Engineer: The target is the PCI domain of COP9 signalosome complex subunit 9 from Eremothecium gossypii: EVLHAVLDPKAVHFKQFWLSSVDRDESELLEVLCFGNYGDLNAIQSCEEWKDAIESKLRTLTLLGLCEVPSELEYDQAMASCCIPDDVILEQRMVELQAQVHFQLDSVGRRIKVLR

The starting antibody Fv, numbered sequentially along each chain, is: VH: QVQLQESGPELVKPGASVKISCKASGYDFTSYYMSWVKQSNGKSLEWIGIIRIGEDAANYNQKFKGKATLTVDQASSTAYMQLNSLTSEDSAVYYCVRSPRYSLDFEYWGQGTTLTVSS VL: DIVLTQSPSSIYASLGERVTLTCKASQDVSNYINWFQQKPGKSPKTLIYRTNNLQDGVPSRFSGGGSGQDYSLTISSLEFEDIGIYYCLQDKYYPPTFGGGTRLEIK

In silico complex, binder last:
């Protein structure tokens, strides 16, 4: 259930899983997914076989979180926070978030303008 | 040198409420969680709940839902537990316990607050 | 809720003796058993986490073991400072639950 949502690239809401979890390994994963960011990846000590999928999900969730407050986000900040190696990959991940965040990409200025 | 300093002993009447404090020092208060544990008759230990200080979100043992309310004051680095509708069964020593972020591990314990509920 | 049954309820042992305490869970807790020591008049202190991992600062005479539903804490050579009550805790399932404790005293 939770792992299916981790594997689904469009799933970004984990709070309902967190509210119903009674298993410690699942709860620790959900704590990080709901309240953490990419830098907290190593706090998840279970589910080693799924670590790549969890890592990718944390990048997505962290990027979404960076868009919540500022009206403008520098590529360098987003890339450092999410460990994203180049502009093209960052831009591809932003496109995947179009259902959750309205934005404009300034590829020359290397900024993401968050519209709402 | 992590320190958790709990408020002093309480003697209260049945039906009243009490608010126990736990003042934290020696670490970044908002980067950790705080659990509360009840010890009855000097022996029986029960987990009451945990509060996520940075998120102001608490989870409770179902046995203590409605009995206990966990809150924090981030400005004073103090966690609180309010106990309502007190009965003699609430007489116990209550501990605050620091937990790592994202975890239920019991790292450091306060000295305990003795609550006596007596008519 | 998971019930942890600790036995024996009390142990009277001599200095230097090997002492073993047991903790039986009402269902499989997958090695999520922790052990705490509470000395007289003090707060509990963690000794062992995740069945057999010694907490930093805990003397090497303490060790833990077991699996499934059956777990143990062993003190290889009892010392005077080991007097107190020992609790097991499972934290595999919410709510985490404690055993009733084993009181350890010197003969």

Analyst: Every structure and outcome here is a model's prediction, plausible but untested by experiment.

Engineer: What does VH R52Q/R101Q do? R52 in CDR-H2 lies against target W18, E31 and F35 and forms a salt bridge with E31. R101 in CDR-H3 hydrogen-bonds to the F35 backbone.

Analyst: It ranks worse, so the starting design remains the baseline. The model cannot place this variant reliably. Losing positive charge near E31 may matter, but neither mutation can be singled out.

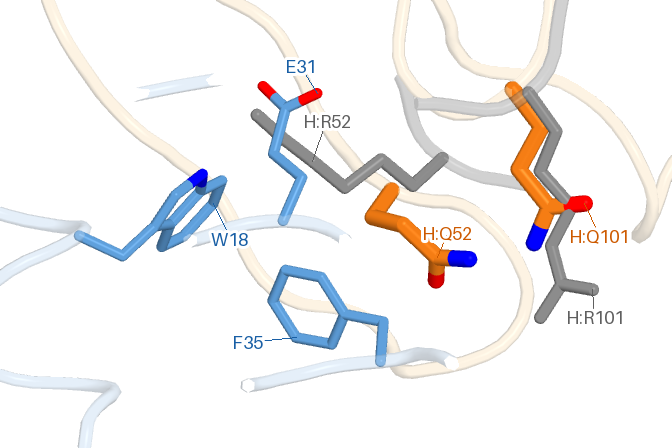
VH R52Q/R101Q near target W18, E31 and F35, with old side chains gray, new ones orange and target residues blue. Throughout, dashed lines are the polar contacts of just the one model drawn; a bond that most other predictions lack is treated as absent in the text.

Engineer: And VH A57L/Y102W? A57 has no lasting contact. Y102 in CDR-H3 rests on target E31, V32, F35, G36, D40 and A43, hydrogen-bonding to D40.

Analyst: This pair comes out ahead in the prediction and becomes the baseline. L57 reaches W18 and F35, while W102 covers the same patch without the hydrogen bond. Added hydrophobic burial is a likely reason.

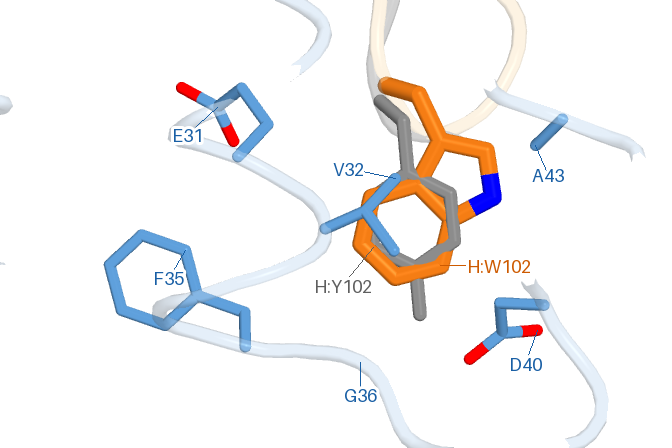
VH Y102W with target E31, V32, F35, G36, D40 and A43.

Engineer: VH R52D/D105L alters two salt-bridging residues, paired with target E31 and R24 respectively. How does it fare?

Analyst: It ranks far worse and is dropped. No trustworthy binding geometry emerges. Presumably D52 repels E31 and leucine cannot balance the charge of R24.

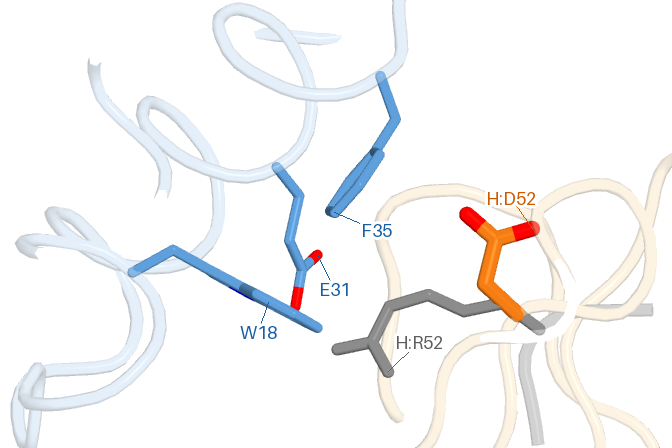
VH R52D with target W18, E31 and F35.

Engineer: What about VH R52K/VL Y93F? R52 spans target W18, E31 and F35, whereas Y93 only grazes V22 and D23.

Analyst: That is expected to hurt, and the baseline stays. K52 keeps the E31 salt bridge but loses both aromatic contacts. F93 remains peripheral, and VH S103 and L104 pick up target R24. Charge alone may not replace arginine's broad, flat end.

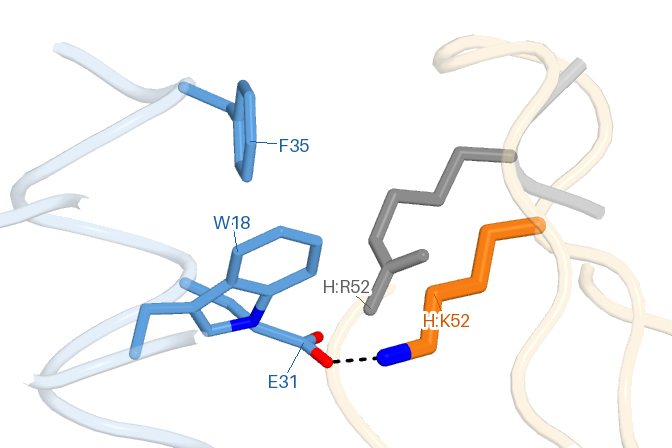
VH R52K with target W18, E31 and F35.

Engineer: VL Y32 in CDR-L1 leans on target R24 and D25 and hydrogen-bonds to D25. What happens with Y32S?

Analyst: It is predicted to impair binding and is not kept. Serine, probably too short, makes no persistent contact. VL R50 also ends up near the like-charged R24, and VH R52 loses target F35.

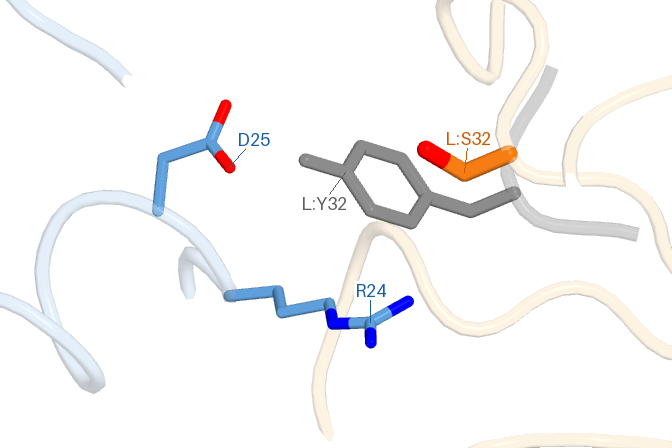
VL Y32S with target R24 and D25.

Engineer: And VL Y94F? This CDR-L3 tyrosine touches target V22, and their backbones share a hydrogen bond.

Analyst: The ranking is essentially unchanged, so Y94 stays. Phenylalanine preserves both interactions, suggesting that the hydroxyl contributes little.

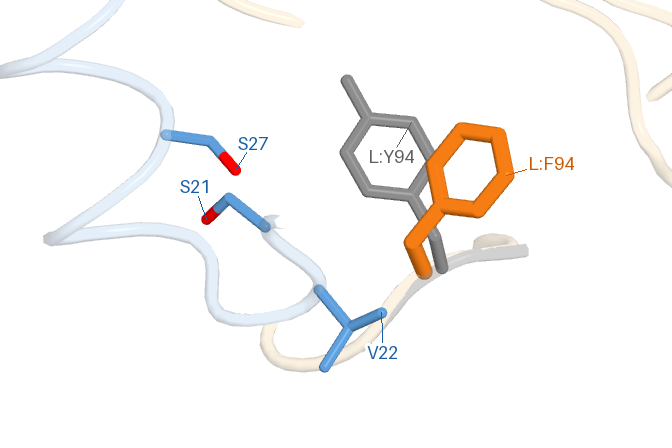
VL Y94F with target S21, V22 and S27.

Engineer: How about VH L104P/VL Y32E? L104 just brushes target R24, while Y32 contacts R24 and D25.

Analyst: The variant falls far behind in the prediction and is discarded. Its placement is too uncertain to read contacts from. Glutamate could repel D25, and proline could distort CDR-H3.

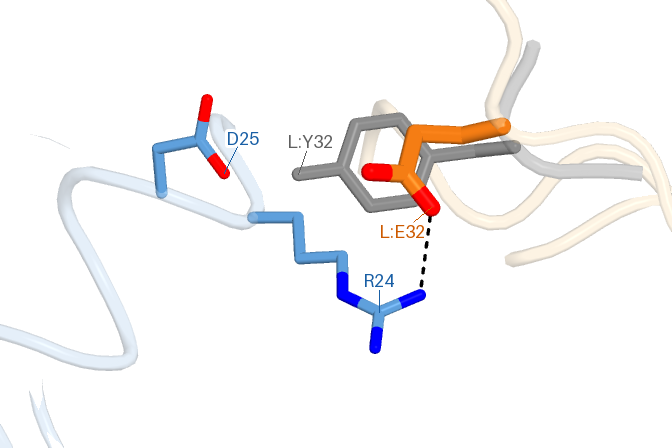
VL Y32E with target R24 and D25.

Engineer: VH W102F/L104Y changes the ring covering the target patch from E31 to A43, along with the leucine skimming R24. What follows?

Analyst: It ranks better, and both mutations carry forward. F102 touches the same residues, Y104 has no stable contact, and VH R101 regains its hydrogen bond to the target F35 backbone. The loop may sit better, but the contacts do not show which mutation helps.

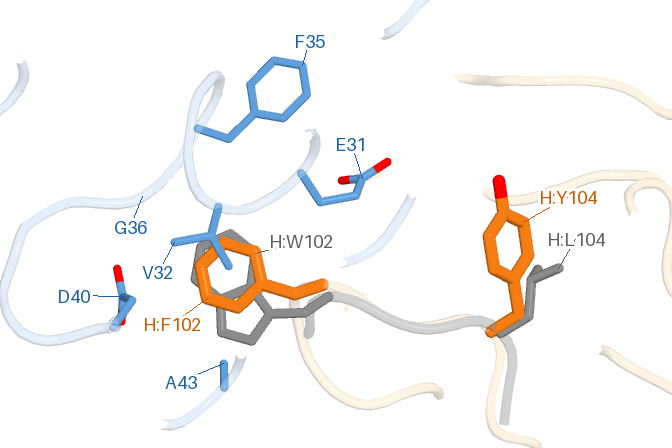
VH W102F/L104Y with target E31, V32, F35, G36, D40 and A43.

Engineer: What does VL K92L do? K92 in CDR-L3 forms salt bridges with target D23 and D25, plus a backbone hydrogen bond with R24.

Analyst: It is predicted to destabilize the complex severely, so K92 stays. The backbone bond survives, but both salt bridges vanish and VL Y32 stops packing against D25. VH Y33 gains packing with target E31, apparently too little to offset leaving the aspartates unpaired.

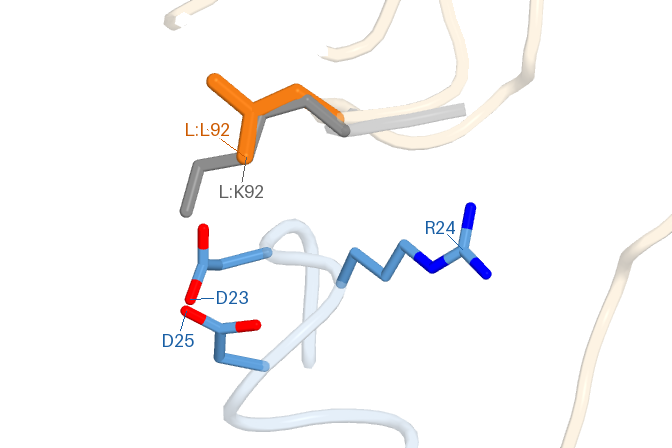
VL K92L with target D23, R24 and D25.

Engineer: And VH L57V, where leucine meets target W18 and F35?

Analyst: This one ranks worse, and leucine is retained. Valine touches W18 but misses F35, although VH R52 adds packing against target E31. The longer side chain seems necessary to span both rings.

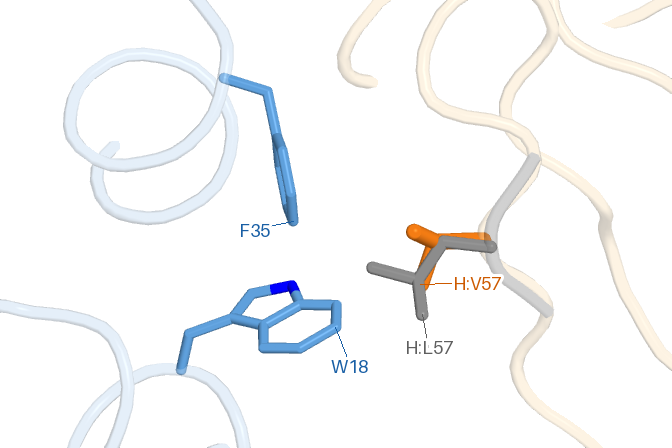
VH L57V with target W18 and F35.

Engineer: What about VL K92Q, putting a neutral polar residue in place of the lysine bridging target D23 and D25?

Analyst: It is expected to hurt and is set aside. Again only the backbone bond to R24 remains, and VL Y32 loses its packing on D25. Glutamine costs less than leucine, perhaps because it suits polar surroundings, but both results point to a need for positive charge.

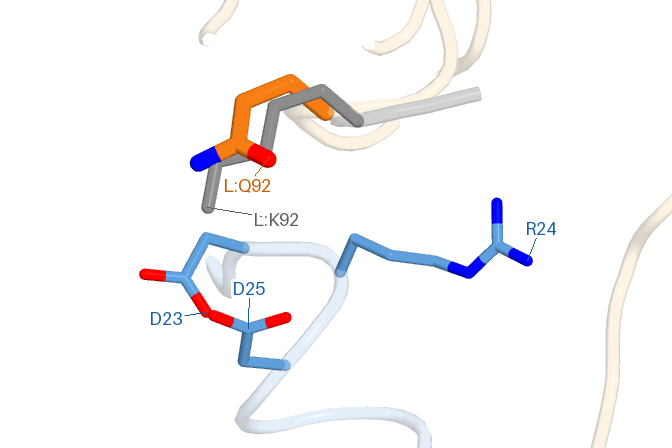
VL K92Q with target D23, R24 and D25.

Engineer: VL D91 forms a salt bridge with target R24. How does D91P do?

Analyst: It comes out behind in the prediction, leaving the baseline as it is. Proline hardly reaches R24. The lost charge pair is the likely cost, possibly compounded by backbone strain.

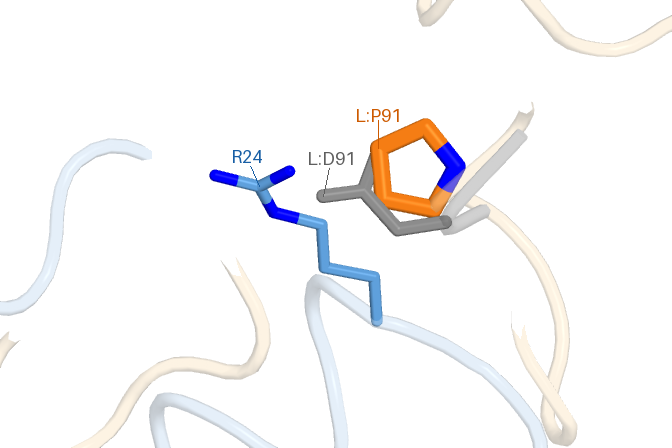
VL D91P with target R24.

Engineer: And VH Y33K? This CDR-H1 tyrosine hydrogen-bonds to target E31.

Analyst: It is predicted to improve binding and joins the baseline. K33 lies along E31 and forms a salt bridge with it. VH R52 also gains packing there, and VH Y104 settles against target S27 and E28. Another positive charge probably suits this acidic helix face.

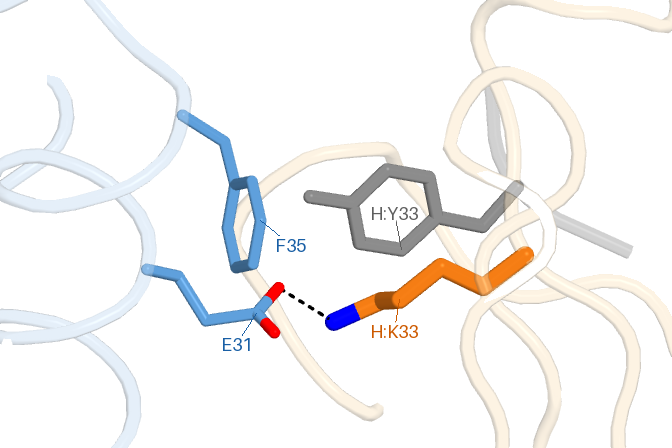
VH Y33K with target E31 and F35.

Engineer: What does VH R52D/VL Y93I do? R52 contacts target W18 and F35 and now shares E31 with VH K33. Y93 sits at the fringe of target V22 and D23.

Analyst: It ranks far worse and is not adopted. D52 puts negative charge beside E31, and K33 loses its salt bridge too. I93 stays marginal, while VH S103 gains a hydrogen bond to target R24. Repulsion at position 52 is the likelier cause, though it is not isolated.

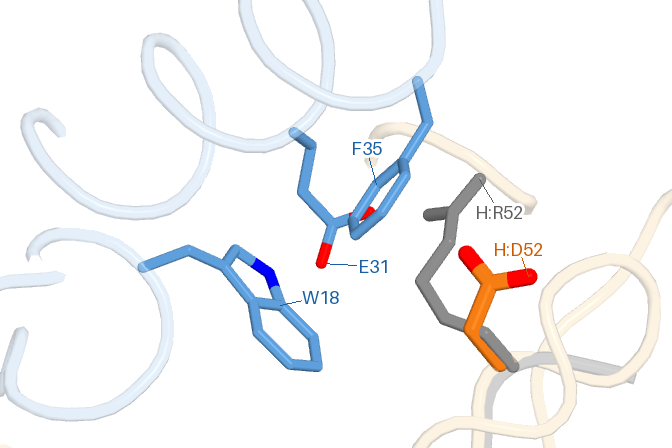
VH R52D with target W18, E31 and F35.

Engineer: How about VH F102H, at the ring resting on target E31, V32, F35, G36, D40 and A43?

Analyst: It is expected to hurt badly, so phenylalanine stays. Histidine hydrogen-bonds to D40 but loses F35, G36 and A43. VH K33 and Y104 also lose packing on target E31 and E28, respectively. A smaller, more polar ring seems to cover this patch poorly.

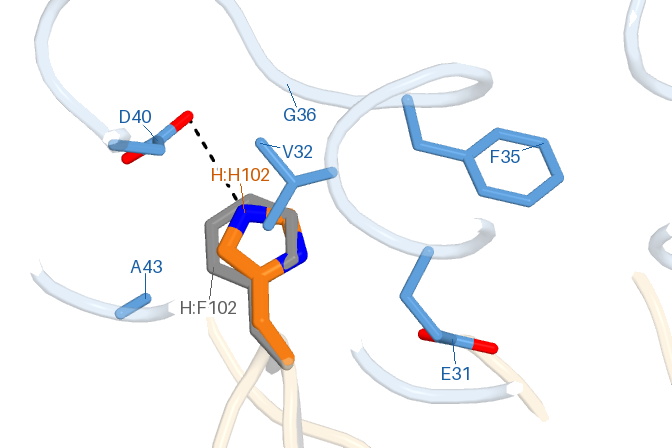
VH F102H with target E31, V32, F35, G36, D40 and A43.

Engineer: And VH R52L/F106M? R52 supplies packing on target W18, E31 and F35 plus the E31 salt bridge. F106 has no consistent target contact.

Analyst: The pair ranks worse and is left out. L52 keeps the packing without the salt bridge, M106 stays off the target, and VL R50 approaches the like-charged target R24. The missing charge may explain it, though M106 could affect the loop indirectly.

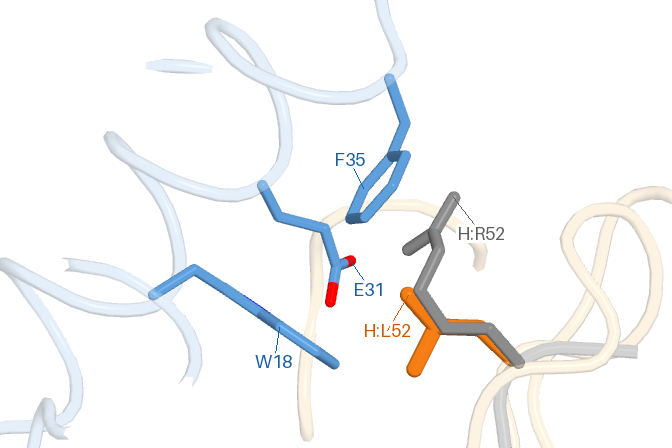
VH R52L with target W18, E31 and F35.

Engineer: Which design is best overall?

Analyst: The one carrying VH Y33K/A57L/Y102F/L104Y, with VL unchanged. It ranks far better than the start, and its predicted interface is moderately confident. In that model, Y104 touches target R24, S27, E28 and E31, hydrogen-bonding to E31.

Its sequence is: VH: QVQLQESGPELVKPGASVKISCKASGYDFTSYKMSWVKQSNGKSLEWIGIIRIGEDLANYNQKFKGKATLTVDQASSTAYMQLNSLTSEDSAVYYCVRSPRFSYDFEYWGQGTTLTVSS VL: DIVLTQSPSSIYASLGERVTLTCKASQDVSNYINWFQQKPGKSPKTLIYRTNNLQDGVPSRFSGGGSGQDYSLTISSLEFEDIGIYYCLQDKYYPPTFGGGTRLEIK

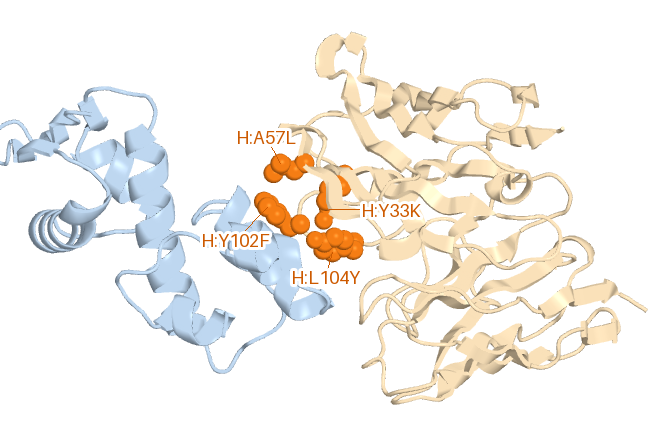
The whole final complex, with the target pale blue, the binder pale orange and side chains that differ from the start as orange spheres.

Engineer: What does this target want from a binder?

Analyst: The predictions favor matched charges beside well-fitted hydrophobic contacts. Target E31 draws lysine at VH 33 and arginine at VH 52, which also lies against target W18 and F35. Leucine at VH 57 spans those two rings. VH 102 favors a large, mostly nonpolar aromatic ring, with phenylalanine there and tyrosine at VH 104 as the best pairing tried.

At the target's D23–R24–D25 stretch, the predictions favor lysine at VL 92, tyrosine at VL 32, and aspartates at VL 91 and VH 105, though the last is never changed alone. VL 94 accepts tyrosine or phenylalanine.

They argue against putting acids beside target E31 or D25, removing salt bridges, shortening VH 57 or VL 32, and trading hydrophobic coverage at VH 102 for a hydrogen bond. Every replacement of VH R52 comes out behind, although always alongside another mutation.